# Mutating a minibinder against a molybdopterin synthase subunit

The starting design was a helical minibinder of 91 residues, with its second helix lying against the molybdopterin synthase sulfur carrier subunit from Bacilli. All structures and binding effects described here were computed, and none was measured.

Target sequence: MIRVLLFAHLKEQFNRQELIFPHQEITVRQLREELEKNYSLSSVSSIMIAVNEEFATDEEIIREGDVVALIPPVSGG

Starting binder: SFFRELAKYPGDADSLRGFTLEEKETLRRTFLNELRRMLAGGASAEALRSLARSMEAVYVSVEPEYRYLSEEEAEKNRDAQEEMLAILAAN

In silico complex, binder last:
């Protein structure tokens, strides 16, 4: 099971504090695809994904026990 | 230029409304880690400036809460901001 923490207004958008994916490991790219398909998140490319407090590329692998955060874009103006 | 842009910022500490203090601290550490990696990897000035714009909102939103930190911790955070600005000015 992979836990993905929802930051800021994403908690309200999904009405929960985290999402849970039935995988032992998944790439960041696969996570973005599941968010788009299974949660209808249309702005997936604008959301930052951090793994263990480091921004992750689409090729990086998320495993159980990793701290994964979805961070919505910060409005600069 | 972060300090100059901060002086022009409308002073709205709620620009990261909806983020908890813990989330803001996570963002600060994550952005700083990314800036350090980009510098070590020879990233362009344009890439550094783009990241700095994202970091700007985080630093502004956390600074009013620094009154609950020790003077040493508050100074370390200001020093990190100054380091970022010095790097951007040089690039």
């Amino acid at each position: 099971m992979i836990r993905v923490l929802l930051f800021a207004h994403l908690k309200e958008q999904f009405n929960r504090q985290e999402l849970i994916f039935p995988h032992q490991e998944i790439t960041v790219r696969q996570l973005r695809e599941e968010l788009e398909k299974n949660y209808s998140l249309s702005s997936v490319s604008s959301i930052m994904i951090a793994v263990n407090e480091e921004f992750a590329t689409d090729e990086e692998i998320i495993r159980e026990g990793d701290v994964v955060a979805l961070i919505p874009p910060v409005s600069g103006g | 230029s972060f300090f100059r842009e901060l002086a022009k910022y409308p002073g709205d500490a709620d620009s990261l409304r909806g983020f908890t203090l813990e989330e803001k601290e996570t963002l600060r550490r994550t952005f700083l880690n990314e800036l350090r990696r980009m510098l070590a990897g020879g990233a362009s000035a344009e890439a550094l400036r783009s990241l700095a714009r994202s970091m700007e909102a985080v630093y502004v939103s956390v600074e009013p809460e620094y009154r609950y930190l020790s003077e040493e911790e508050a100074e370390k955070n200001r020093d990190a901001q100054e380091e970022m600005l010095a790097i951007l000015a040089a690039n």

In a binder loop, L16 touched target V74, while F19 rested against target F7, A8, I71 and P72. Along helix 2, binder E23, T26 and L27 met the target patch formed by F7, A8, K11 and I71. Further on, binder R29, T30, F31, N33, E34 and R37 faced the target loop containing E53, E54 and F55. Each variant was compared with the baseline, the best design up to that point, and every mutation was in the binder.

## 1. N33R

Binder N33, in helix 2, hydrogen-bonded to the backbone of target E53. Replacing it with arginine was predicted to be deleterious. R33 bonded to the backbones of target N52 and E53 and formed a salt bridge with E53, but the binder shifted, perhaps offsetting the benefit of pairing opposite charges.

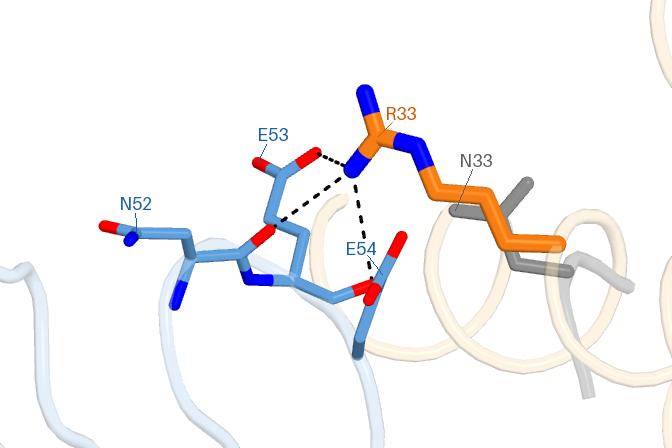
N33R beside target N52, E53 and E54, with the old side chain gray, the new one orange and target residues blue. Dashes in these pictures mark polar contacts in a single prediction; the text goes by what most predictions agree on, which may be fewer bonds.

## 2. E23Y

Binder E23, also in helix 2, lay against target F7, hydrogen-bonded to the A8 backbone and formed a salt bridge with K11. Tyrosine was predicted to be strongly deleterious, and no reliable complex emerged. A bulky, uncharged ring probably could not reproduce the carboxylate's polar interactions.

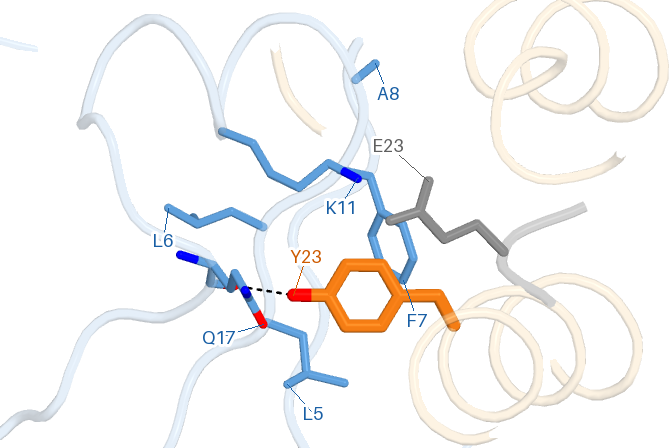
E23Y near target F7, A8 and K11.

## 3. E23I/N33D

This variant changed both the glutamate paired with target K11 and the asparagine bonded to target E53. It was predicted to be strongly deleterious, leaving the binder's placement uncertain. Isoleucine cannot form a salt bridge, and aspartate may have been repelled by the acidic target loop.

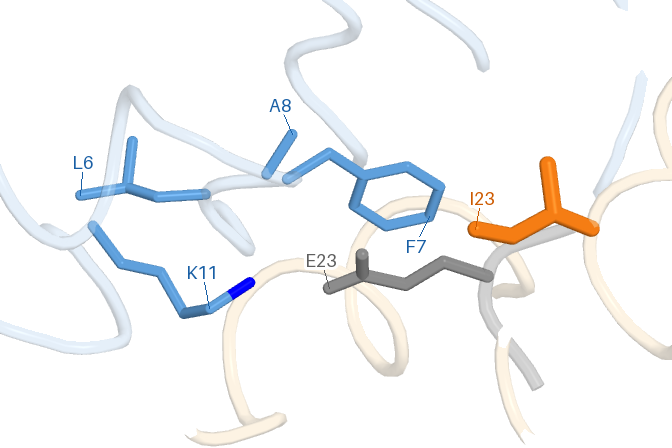
E23I overlaid on the baseline pose, near target F7, A8 and K11.

## 4. N33R/V62A

Arginine again replaced the asparagine bonded to target E53, now alongside alanine at V62, a binder loop residue with no persistent target contact. The pair was predicted to be beneficial and became the baseline.

R33 hydrogen-bonded to the backbones of target N52 and E53 and leaned on E54, while binder R37 lost its bond to the target F55 backbone. Since N33R alone had fared worse, V62A made the difference in this background, perhaps indirectly, as A62 also lacked a lasting contact.

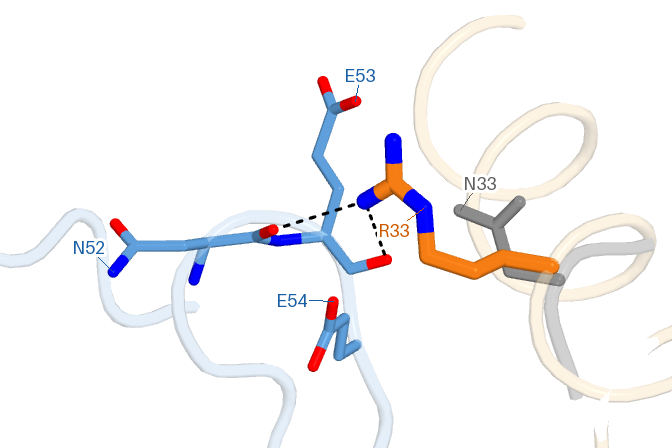
N33R with target N52, E53 and E54.

## 5. L27M/R37N

In helix 2, L27 touched target I71, and R37 formed a salt bridge with target E54. Mutating both was predicted to be strongly deleterious. M27 reached target F7 as well as I71, but N37 held no stable contact, the binder moved, and its F19 left target I71. Either the lost charge pair or the rearranged hydrophobic packing could have been responsible.

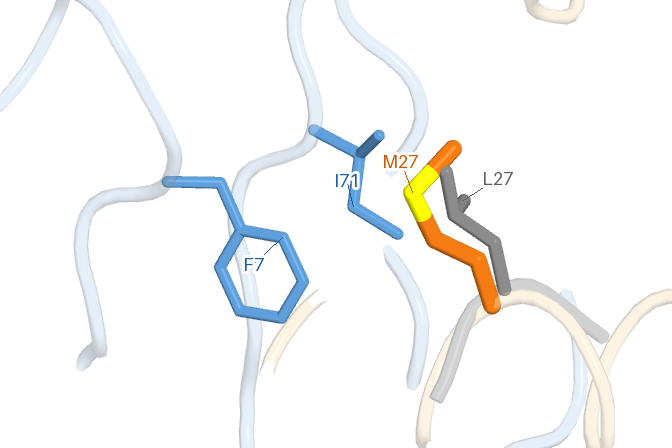
L27M beside target F7 and I71.

## 6. F3D/E23F

Binder F3, in helix 1, touched target M48, while E23 engaged target F7, A8 and K11. The predicted effect was strongly deleterious, with no dependable binding arrangement. Trading a hydrophobic residue for a charged one, and the reverse, plausibly mismatched both sites.

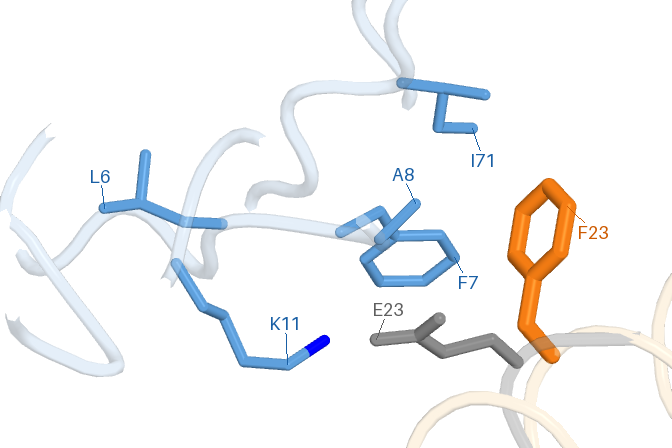
E23F overlaid on the baseline pose, near target F7, A8, K11 and I71.

## 7. S70L

Binder S70, in helix 4, had no regular contact with the target. Leucine was predicted to be beneficial and was carried forward. L70 also stayed out of the interface, but the pose changed: binder D12 met target S75, and R33 left target E54 to form a salt bridge with E53. Leucine favors helices more than serine does, so it may have acted through the binder's fold.

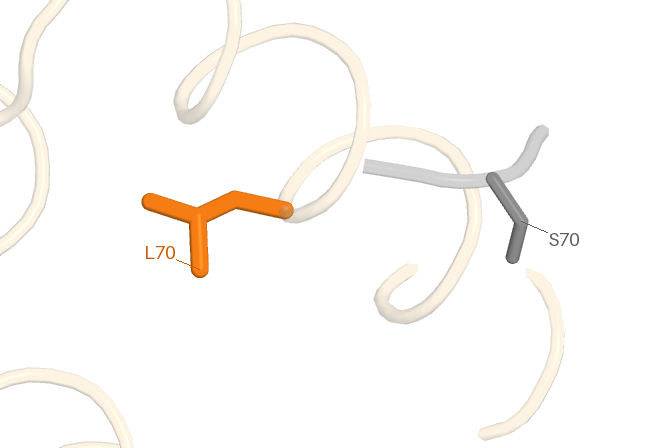
S70L with the old binder overlaid on the new pose and no target residue close enough to draw.

## 8. F19W/E23I

Loop residue F19 sat against target F7, A8, I71 and P72, next to the bridge between binder E23 and target K11. Together the mutations were predicted to be strongly deleterious, and the binder could not be placed reliably. Losing the glutamate may have sufficed, so tolerance for tryptophan at position 19 remained unknown.

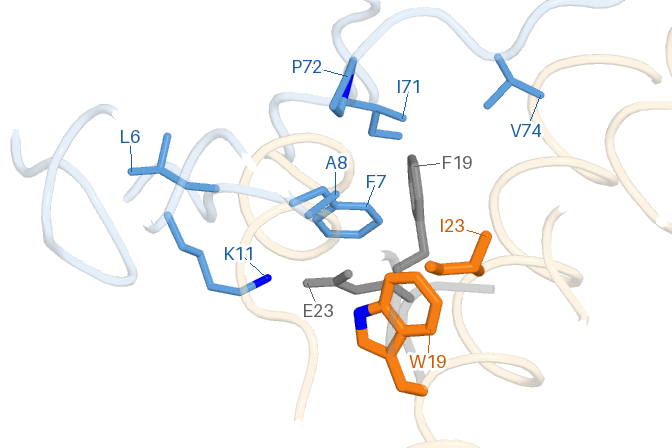
F19W/E23I overlaid on the baseline pose, among target F7, A8, K11, I71 and P72.

## 9. E23K

This mutation reversed the charge facing target K11. It was predicted to be strongly deleterious and yielded no trustworthy pose. Lysine would be expected to repel K11 and could not accept a hydrogen bond from the target A8 backbone.

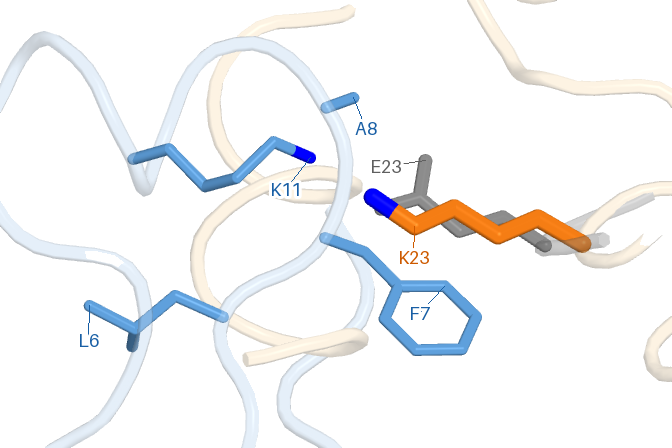
E23K overlaid on the baseline pose, beside target F7, A8 and K11.

## 10. S54L

Binder S54, in helix 3, only grazed target V74. Leucine here was predicted to be strongly deleterious. L54 remained just as marginal, while binder F2 gained contact with target F55, and binder S15 and F19 with target V74. These contacts did not explain the loss.

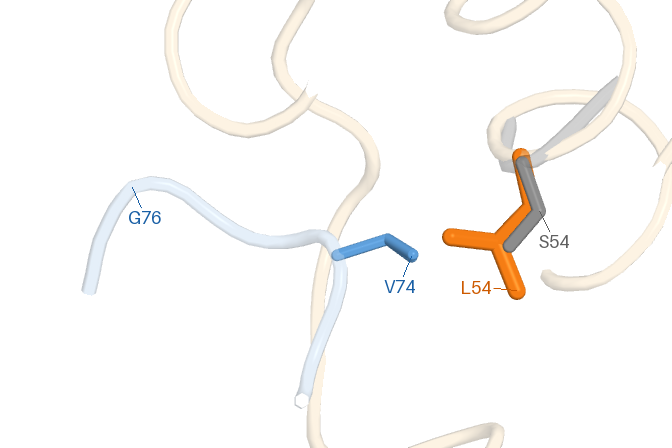
S54L near target V74 and G76.

## 11. D12N/E82V

Binder loop residue D12 rested on target S75, whereas E82, in helix 4, had no consistent target partner. The combination was predicted to be strongly deleterious, with the complex poorly defined. Each mutation removed a negative charge, possibly disturbing the binder's loop or fold, but their effects could not be separated.

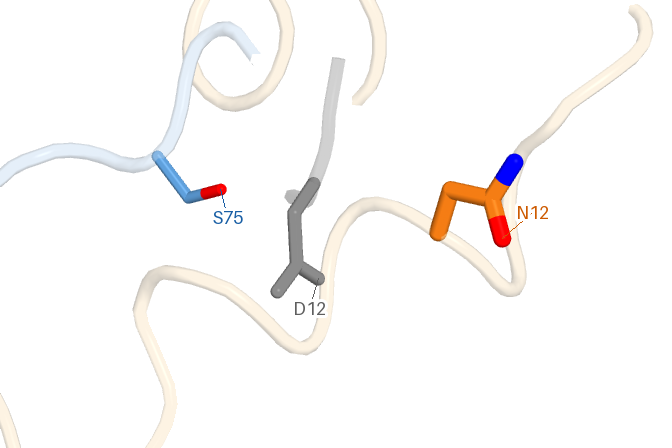
D12N overlaid on the baseline pose, beside target S75.

## 12. E23W/F31W

Tryptophan replaced both E23, the partner of target K11, and F31, which lay against target F55. This helix 2 variant was predicted to be strongly deleterious, and no convincing pose was found. Beyond the loss of the carboxylate, the large rings may have crowded the interface.

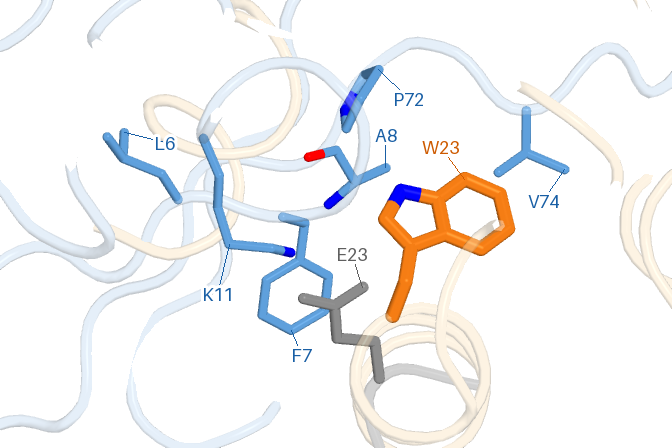
E23W overlaid on the baseline pose, near target F7, A8, K11 and P72.

## 13. R28M/E56H

Neither binder R28, in helix 2, nor E56, in helix 3, made sustained contact with the target. Their replacement was predicted to be beneficial, and both mutations joined the baseline. M28 and H56 likewise lay outside the interface, so direct contacts offered no explanation, and neither could be credited alone.

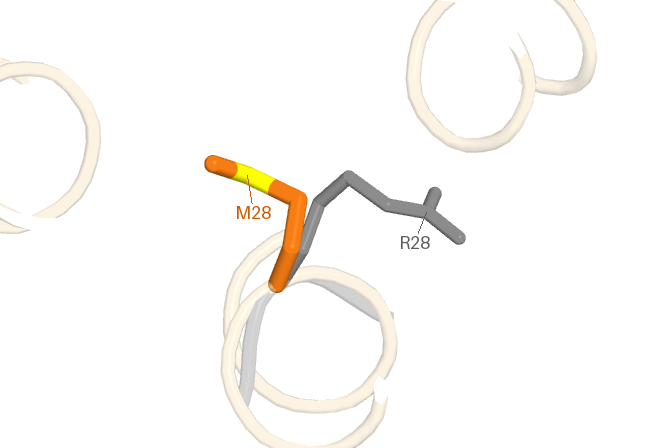
R28M, with no target residue close enough to draw.

## 14. E23L

Leucine took the place of the glutamate facing target F7, A8 and K11. The change was predicted to be strongly deleterious and left the binding geometry unresolved. Because leucine is fairly close to glutamate in size, lost charge and hydrogen bonding seemed likelier causes than bulk.

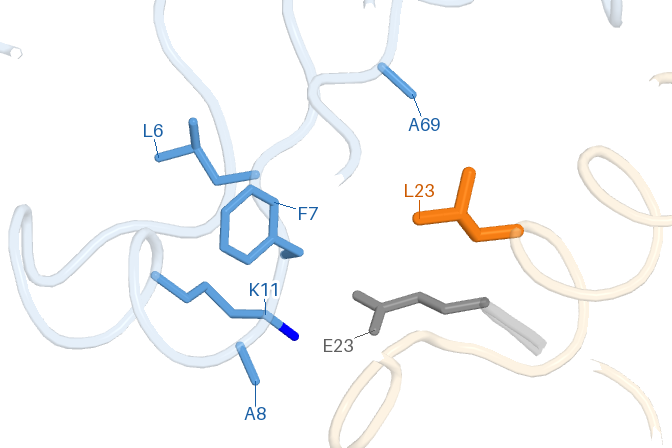
E23L among target L6, F7, A8 and K11.

## 15. S15A/R17E

In the binder loop, S15 touched target V74 and S75 and hydrogen-bonded to the S75 backbone, while R17 merely brushed target A8. The variant was predicted to be roughly neutral, and the baseline stood. A15 kept only the V74 contact, E17 stayed peripheral, and binder D12 lost target S75. The S75 contacts thus appeared dispensable, unless R17E compensated for them.

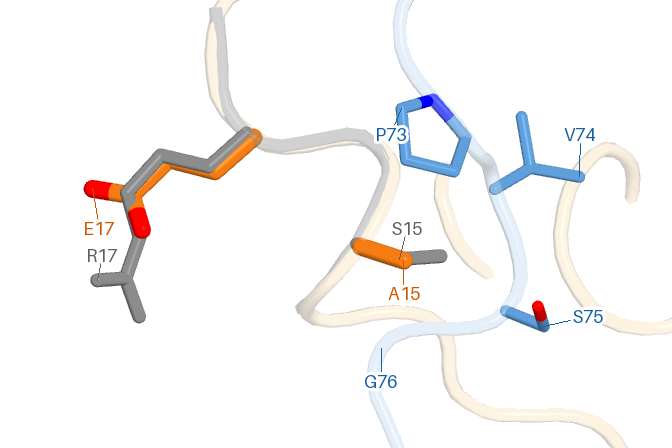
S15A/R17E near target P73, V74, S75 and G76.

## 16. L16Y/R29K

Binder loop residue L16 contacted target V74, and R29, in helix 2, formed a salt bridge with target E53. Changing both was predicted to be strongly deleterious. Y16 and K29 preserved those interactions, and binder D12 and S15 gained hydrogen bonds to target S75, although binder T26 lost contact with target E53. The contacts gave no clear reason for so large a decline.

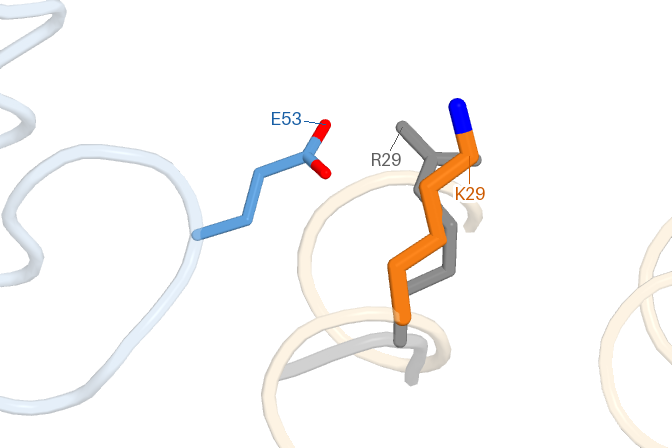
R29K beside target E53.

## 17. E23Y/S50L

Tyrosine replaced the glutamate paired with target K11, and leucine replaced S50, a helix 3 residue that skimmed target G76. The result was predicted to be strongly deleterious, without a credible pose. E23Y alone had behaved similarly in the starting design, so little could be inferred about S50L.

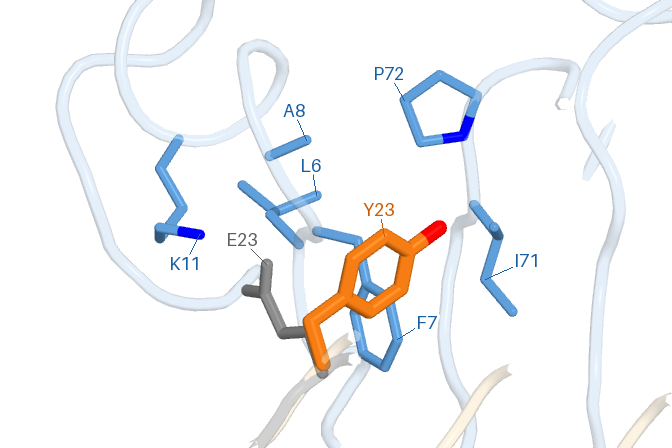
E23Y overlaid on the baseline pose, near target F7, A8, K11 and I71.

## The resulting design

The best design carried R28M/N33R/E56H/V62A/S70L. It was predicted to be far better than the start, with a confidently modelled interface.

Final binder: SFFRELAKYPGDADSLRGFTLEEKETLMRTFLRELRRMLAGGASAEALRSLARSMHAVYVSAEPEYRYLLEEEAEKNRDAQEEMLAILAAN

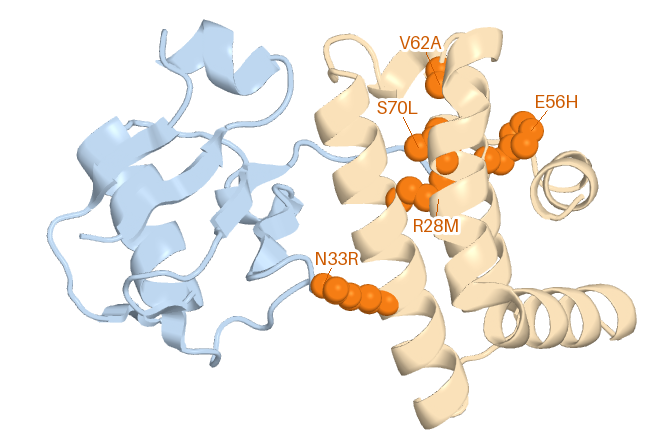
The final complex, with the target pale blue, the binder pale orange and side chains differing from the start as orange spheres.

## What the target wants from a binder

The predictions most clearly favored glutamate at binder position 23, facing target K11 and the A8 backbone. Every variant with an aromatic, aliphatic or positive replacement fared far worse.

Hydrophobic binder residues L16, F19, L27 and F31 covered target F7, F55, I71, P72 and V74, supported by binder T26, T30 and E34. Variants with tyrosine, tryptophan or methionine at those hydrophobic positions were disfavored, although each carried another mutation. Opposite acidic target E53, the favored design placed arginines at positions 29 and 33, with R33 accepted only alongside V62A. Binder D12, S15 and R53 met the target's C-terminal tail.

Overall, the predictions favored preserving this binding face while varying positions outside it, since every gain included such a mutation. They argued against losing E23, placing leucine at binder position 54, or assuming that added contacts alone improve a design.